# Designing a minibinder against Clp protease

The target is Clp protease from Actinomycetes, possibly a single domain of it.

Target sequence: MRSVIERAAEEAQEAGSRTIEAEHLLLAIAAADEDTTRELLAWAGLDHRAVGDALQREFEHSLGTAGVTAADQEVLRPRRGERRPSDAGTSAKLALERGMAAAGDKKDLRPAHILLGILELRAGTVPRALALAGVDRRELRARTQAAISDDGRQGPPEKPGKASR

Starting binder: DKSERIAWYAQFIHNFFSDTAADAFDYEEEEEEEDGDDDGEEAAARRARLFRLYGWLYEDLLELILN

Predicted starting complex, target first:
Amino acid sequence: MRSVIERAAEEAQEAGSRTIEAEHLLLAIAAADEDTTRELLAWAGLDHRAVGDALQREFEHSLGTAGVTAADQEVLRPRRGERRPSDAGTSAKLALERGMAAAGDKKDLRPAHILLGILELRAGTVPRALALAGVDRRELRARTQAAISDDGRQGPPEKPGKASR
Amino acid sequence: DKSERIAWYAQFIHNFFSDTAADAFDYEEEEEEEDGDDDGEEAAARRARLFRLYGWLYEDLLELILN
Repeated sequence: MRSVIERAAEEAQEAGSRTIEAEHLLLAIAAADEDTTRELLAWAGLDHRAVGDALQREFEHSLGTAGVTAADQEVLRPRRGERRPSDAGTSAKLALERGMAAAGDKKDLRPAHILLGILELRAGTVPRALALAGVDRRELRARTQAAISDDGRQGPPEKPGKASR
Repeated sequence: DKSERIAWYAQFIHNFFSDTAADAFDYEEEEEEEDGDDDGEEAAARRARLFRLYGWLYEDLLELILN
């Protein structure tokens, strides 16, 4: 949990956000490149870059529907913040609470549990960005749940240490 | 710097749980997946989850200090 949170704060800083939100947790999970979440995101056509692109399109779409011109959108585009934010926004708090609940025990908590918590958000930036990118959020959530239930299984032989990486 | 990471994570935990009044209102609206009218049992269950989350985050902080 700590490493995802720390990376999410860096992602929030890079985006010029004063709060850590669910989209920054999603970027952090994509950047972690952990086998289970990498495969789940890849099924949806997502990696760290593609998640960033989807979020950028959502930003542009939201400003466009408010009548903000392309030129004004560039002027309004947030820039990297000077400090790493330490405030979790509502979407991040809810995603983390739900991720913890999905794991049941701290020793079992994996990035896929936090991803599940993010995918259960029905409103906000992440579900809009995924919809605009053509991602079936409900199917991705179902696949994430299934992968968590099978967490004791390893993929094919690229996981030698714990039979698993 | 390790002491900066410790201070940052401690601040994160503090902020996570200190701004609950306004966030709790919006938080509950986003959690209406629970089919609405649940009373004290669901509220107590959620408080227990949040208390556990606090413990998990605090364990992470302790691991950082001891590492």

All structures here are predicted, and every binding outcome is computed from them rather than measured.

Round 1. The swaps are F16->W and E59->D. Binder F16 rests on target A88 and K93, with a backbone hydrogen bond to K93, and E59 lies against target K106. The variant is predicted to bind much more weakly. W16 also reaches target L96 but loses the hydrogen bond, while D59 stays on K106. Binder D19 gains a salt bridge to target K93 but sits near the like-charged D87, and binder R46 and L53 stop packing against target E97. The larger ring may push the binder out of register, though neither swap is tested alone.

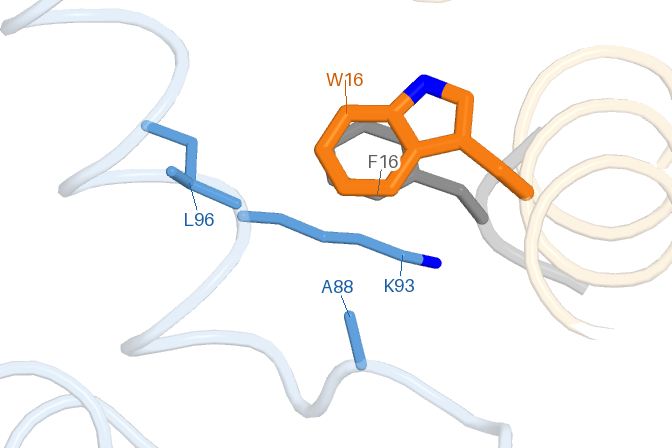
F16->W beside target A88, K93 and L96, with the old side chain gray, the new one orange and target residues blue. Dashes in these pictures mark polar contacts in a single prediction; the text follows the consensus of the predictions, so the two can differ.

Round 2. W8->F is paired with L53->K. In the binder's first helix, W8 covers target I5, A9, I20, R84 and S86; in the second, L53 touches target M1, E97 and M100. The pair is computed to be strongly unfavorable, and the model cannot place the binder reliably. A smaller ring on a broad patch or a charge between two methionines could each be responsible.

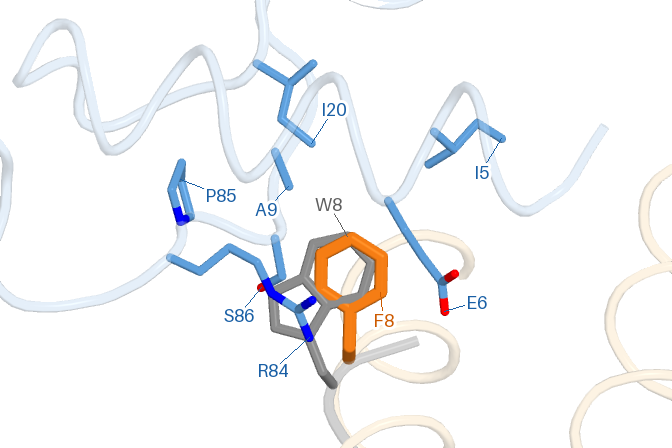
W8->F with target I5, E6, A9, I20, R84, P85 and S86.

Round 3. Next come L50->Y and E59->D, at positions touching target E97 and K106 respectively. Predicted binding is weaker than for the running best. D59 remains against K106, but Y50 makes no lasting contact, and binder R46 loses both its packing and its salt bridge with target E97. The tyrosine may be too bulky for this spot.

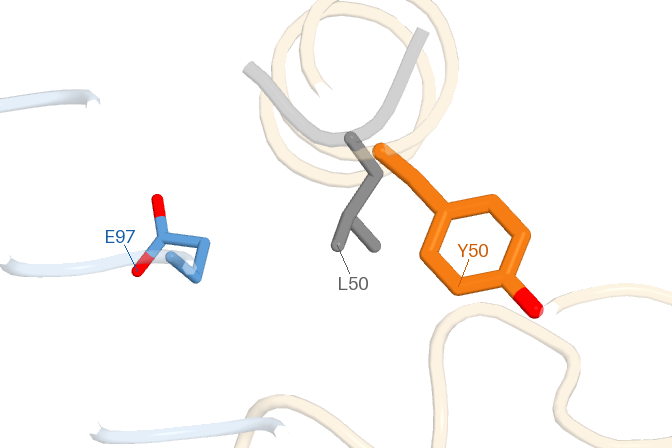
L50->Y near target E97.

Round 4. L57->I and L64->Y alter two second-helix leucines that rest on target M1 and R2 respectively. This design is predicted to bind far more weakly, with no dependable binding pose. Isoleucine branches close to the backbone and suits helices less well, and tyrosine needs more room, so either might spoil the fit.

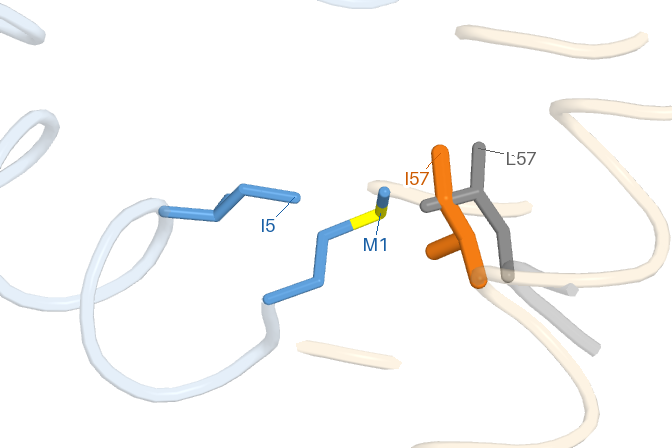
L57->I with target M1 and I5.

Round 5. The same leucines, over target M1 and R2, change through L57->K and L64->R. The result is computed to be highly unfavorable, and the binder's position is again uncertain. Positive charges near target R2 could be repelled. Together with round 4, this suggests that at least one leucine matters for its shape.

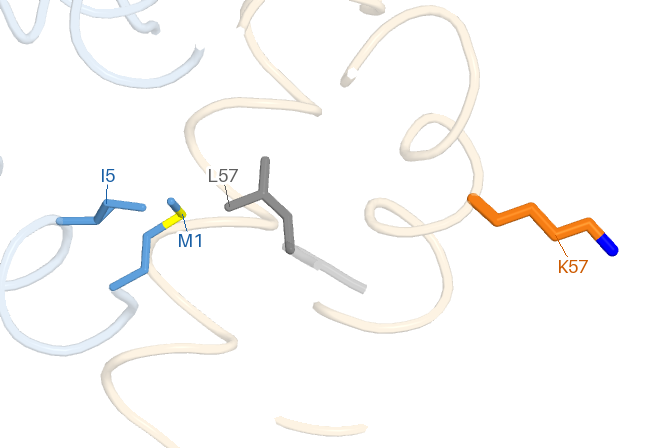
L57->K with target M1 and I5, the variant overlaid on the earlier design's pose.

Round 6. F12->I comes with E30->Q. Binder F12 sits among target I5, I20 and A88, whereas E30 only grazes target T90 and L94. The variant is predicted to bind much more weakly, and no trustworthy complex emerges. F12 is the likelier cause, since isoleucine is hydrophobic but may not span the space that the ring fills.

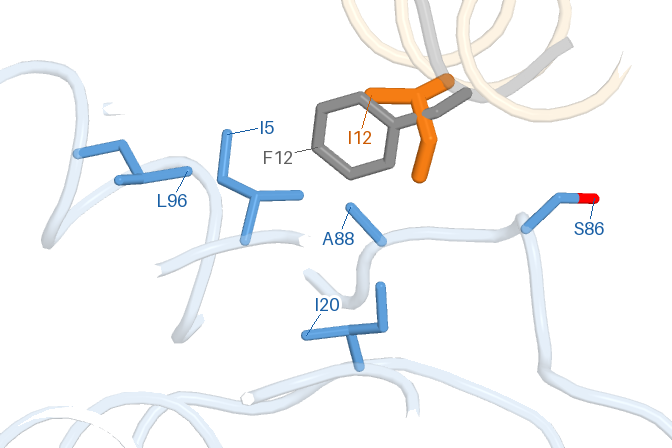
F12->I with target I5, I20, S86, A88 and L96.

Round 7. W8->A and E31->A replace the tryptophan on target I5, A9, I20, R84 and S86 and a glutamate with no regular target contact. The swaps are computed to be very unfavorable, leaving the binding arrangement unresolved. A methyl group would leave most of the tryptophan's patch uncovered, which probably outweighs the change at 31.

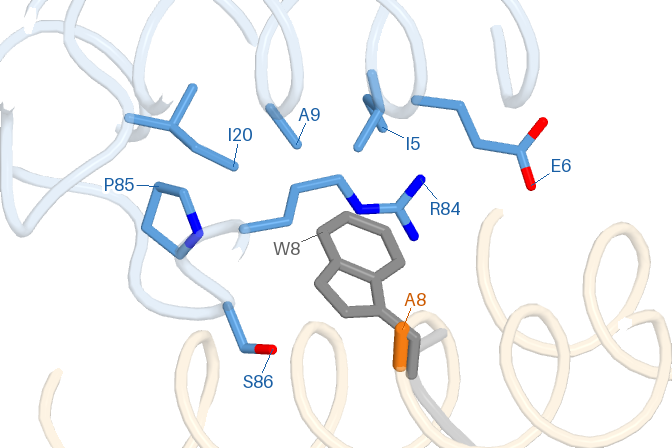
W8->A with target I5, E6, A9, I20, R84, P85 and S86.

Round 8. This round combines Y27->F and L50->Y, where the old side chains touch target L94 and E97 respectively. Weaker binding is predicted. Both new rings keep those contacts, but binder F16 loses its backbone hydrogen bond to target K93, and R46 no longer packs against target E97. R46 is also disturbed in round 3, hinting that the shared tyrosine fits poorly.

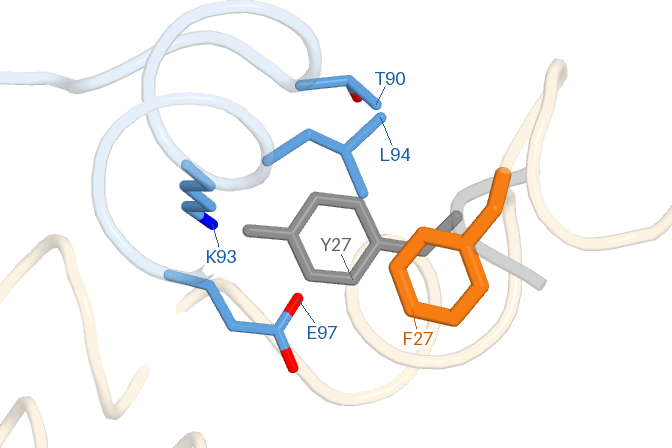
Y27->F with target T90, K93, L94 and E97.

Round 9. F12->L and F16->W change rings one helical turn apart, the first on target I5, I20 and A88, the second on target A88 and K93. Together they are computed to be strongly unfavorable, and the model settles on no reliable pose. Shrinking one and enlarging the other apparently does not preserve their joint fit around A88.

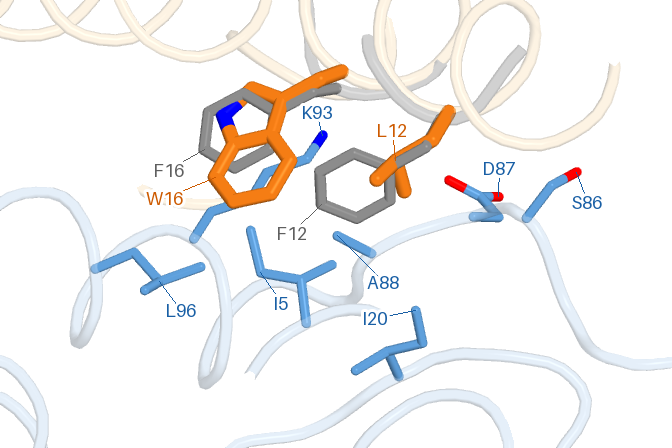
F12->L and F16->W with target I5, I20, S86, D87, A88, K93 and L96.

Round 10. The swaps are N15->Y and E33->Y. Binder N15 hydrogen-bonds to target S86, including its backbone, and to D87, while E33 has no persistent target contact. The design is predicted to bind far more weakly and cannot be placed with confidence. Tyrosine probably cannot reproduce the short amide's bonds to this target loop.

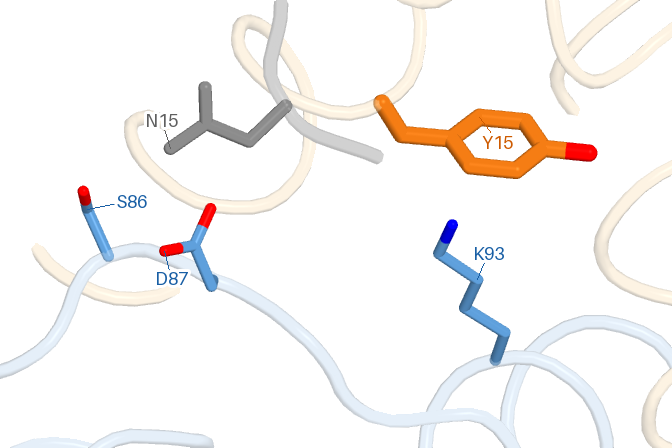
N15->Y with target S86, D87 and K93, the variant overlaid on the earlier design's pose.

Round 11. N15->R and E30->N replace the asparagine bonded to target S86 and D87 and the glutamate skimming target T90 and L94. The computed effect is heavily unfavorable, again without a credible pose. Arginine might seem a natural partner for D87, but rounds 10 and 11 both suggest that the loop needs a compact side chain.

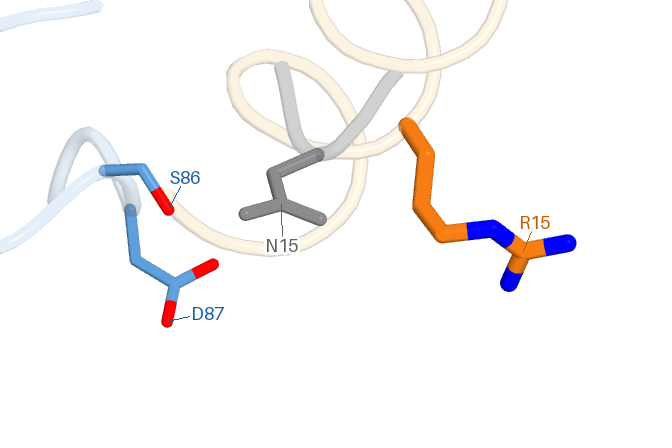
N15->R with target S86 and D87, the variant overlaid on the earlier design's pose.

Round 12. G55->E joins E59->D in the second helix. G55 has no lasting target contact, and E59 lies against target K106. The variant is predicted to bind more tightly and becomes the running best, with both swaps kept. D59 now forms a salt bridge with K106. E55 makes no steady contact, but it may stabilize the helix better than glycine and adds negative charge near that lysine. E59->D also appears in rounds 1 and 3 without this bridge, so its value seems to depend on the accompanying swap.

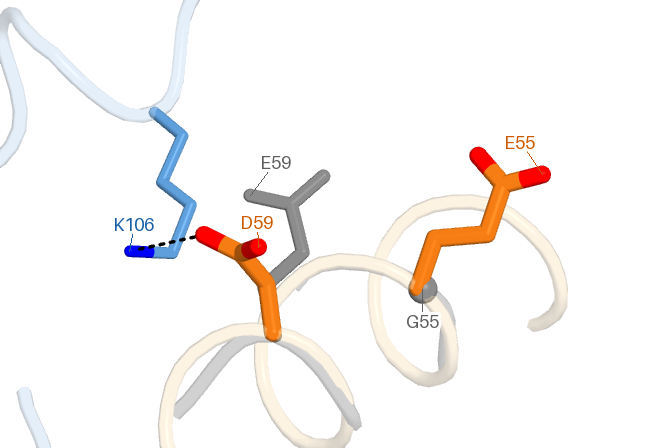
E59->D and G55->E near target K106.

Round 13. R49->N is combined with D60->L. Binder R49 forms a salt bridge with target E97 and lies on M100, while D60 touches target R2 and forms a salt bridge with K106. The pair is computed to be favorable, and both swaps enter the running best. N49 hydrogen-bonds to the backbone of target E97 and A101 and packs against M100 and A101, and L60 meets target S3. The binder shifts: its W8 leaves target I20, and its Y9 trades target R2 and I5 for hydrogen bonds to S3 and E6. This closer polar fit may repay the two lost salt bridges, though the credit cannot be divided between the swaps.

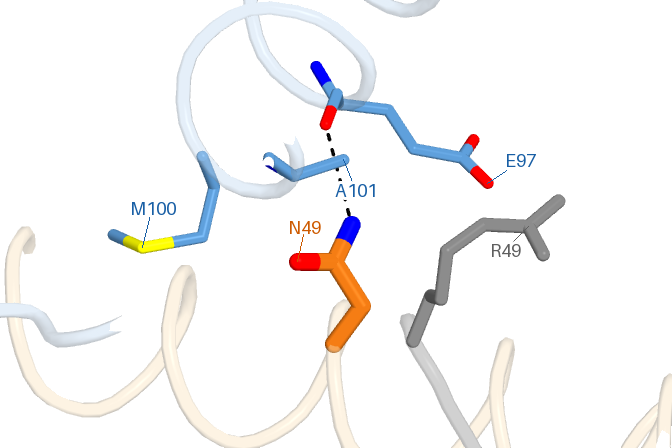
R49->N with target E97, M100 and A101.

Round 14. D39->E and L50->Y change an aspartate away from the interface and the leucine on target E97. This variant is predicted to bind more weakly than the running best. E39 stays off the target and Y50 still touches E97, so the contacts do not explain the loss. Still, all three designs with Y50 have lost ground, which points toward keeping leucine.

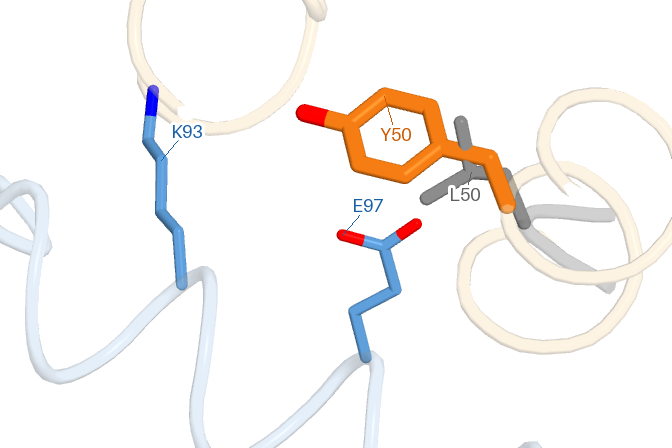
L50->Y with target K93 and E97.

Round 15. The swaps are W8->Y and E55->Q. In the shifted pose, W8 covers target I5, E6, A9, R84 and S86 and hydrogen-bonds to the P85 backbone, while E55 lies against target K106. A large drop in binding is predicted. Y8 keeps the loop contacts and the hydrogen bond but loses target I5, E6 and A9. Q55 still touches K106, now without a charge, and binder D59 gains packing there. As in rounds 2 and 7, a smaller residue at 8 seems unable to bridge the target's helix and loop.

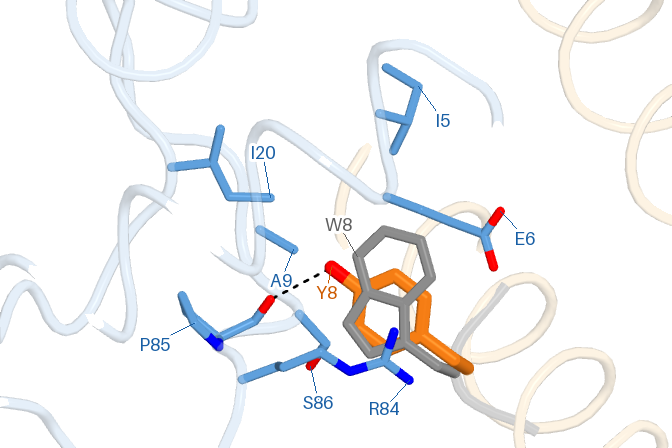
W8->Y with target I5, E6, A9, I20, R84, P85 and S86.

Round 16. F16->L is paired with L60->K. F16 now touches target A88, K93 and L96, with its backbone bonded to K93, and L60 rests on target S3. The combination is computed to be unfavorable. L16 retains only packing on K93, and K60 has no stable contact. Binder N49 exchanges its two bonds to the target backbone for a different bond to E97, E55 leaves target K106, and R46 approaches the like-charged target R98. Leucine may underfill a site that tryptophan overfills, and lysine may be unwelcome near target R2 and K106.

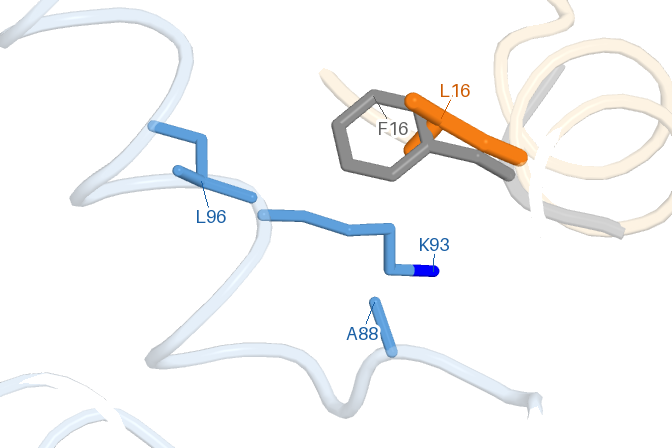
F16->L with target A88, K93 and L96.

Round 17. D19->N and D35->G remove two negative charges, one just brushing target K93 and the other in a binder loop clear of the target. Predicted binding is essentially unchanged, and the running best stands. Neither new residue holds a target contact, consistent with both positions contributing little.

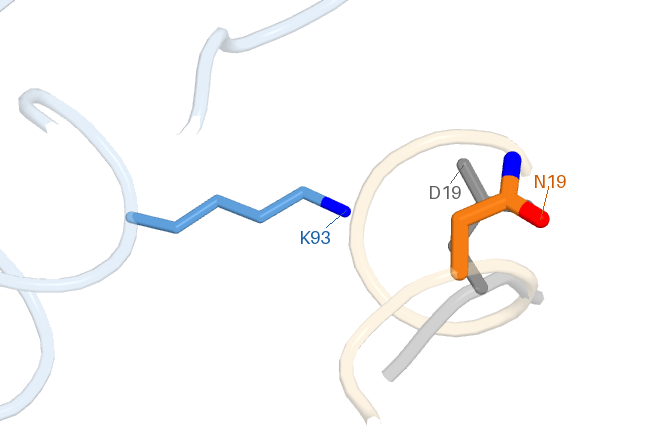
D19->N near target K93.

Round 18. E4->Q accompanies F12->S. Binder E4 only skims target R84, whereas F12 nestles among target I5, I20, S86 and A88. The design is predicted to bind much more weakly, with no well-defined placement. Serine would leave a largely hydrophobic site unfilled, in line with the suspected need for a ring in rounds 6 and 9.

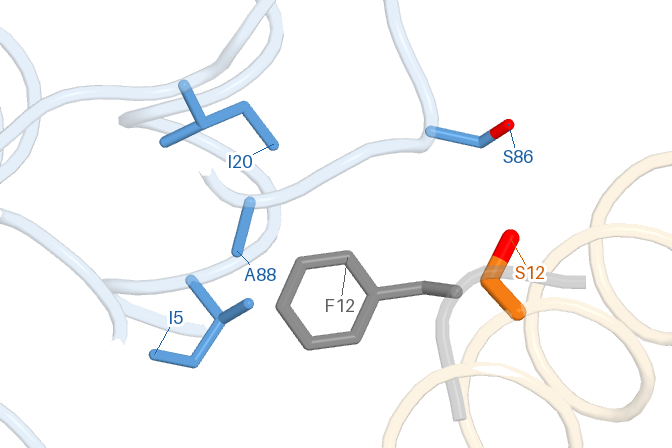
F12->S with target I5, I20, S86 and A88, the variant overlaid on the earlier design's pose.

The best design overall comes from round 13 and carries R49->N, G55->E, E59->D and D60->L. It has a confidently modelled interface and is predicted to bind much more tightly than the starting binder.

Final binder: DKSERIAWYAQFIHNFFSDTAADAFDYEEEEEEEDGDDDGEEAAARRANLFRLYEWLYDLLLELILN

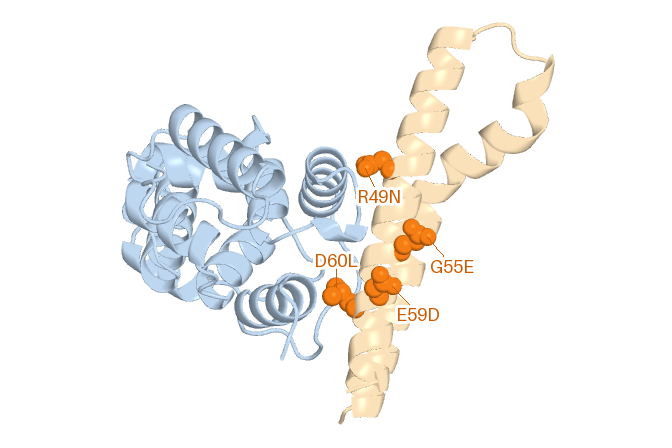
The whole final complex, with the target pale blue, the binder pale orange and side chains that differ from the start as orange spheres.

On the binder's first helix, the predictions favor keeping W8 to span target I5 and the R84 to S86 loop, F12 to fill the space among target I5, I20 and A88, and F16 against target K93 and L96. The compact amide of N15 suits target S86 and D87, and R5 and Y9 supply polar partners for target E6.

On the second helix, they favor hydrophobic L53 and W56 over target M100, with R46 and L50 against target E97. The preferred additions are acidic residues at 55 and 59 beside target K106, and a short hydrogen-bonding side chain at 49 together with leucine at 60.

Because every swap comes in a pair, single-position preferences remain inferences. With that caveat, the predictions favor avoiding smaller residues at 8 and 12, resizing at 16, bulk at 15 and 50, replacement of the leucines at 57 and 64, and positive charges at 53 and 60.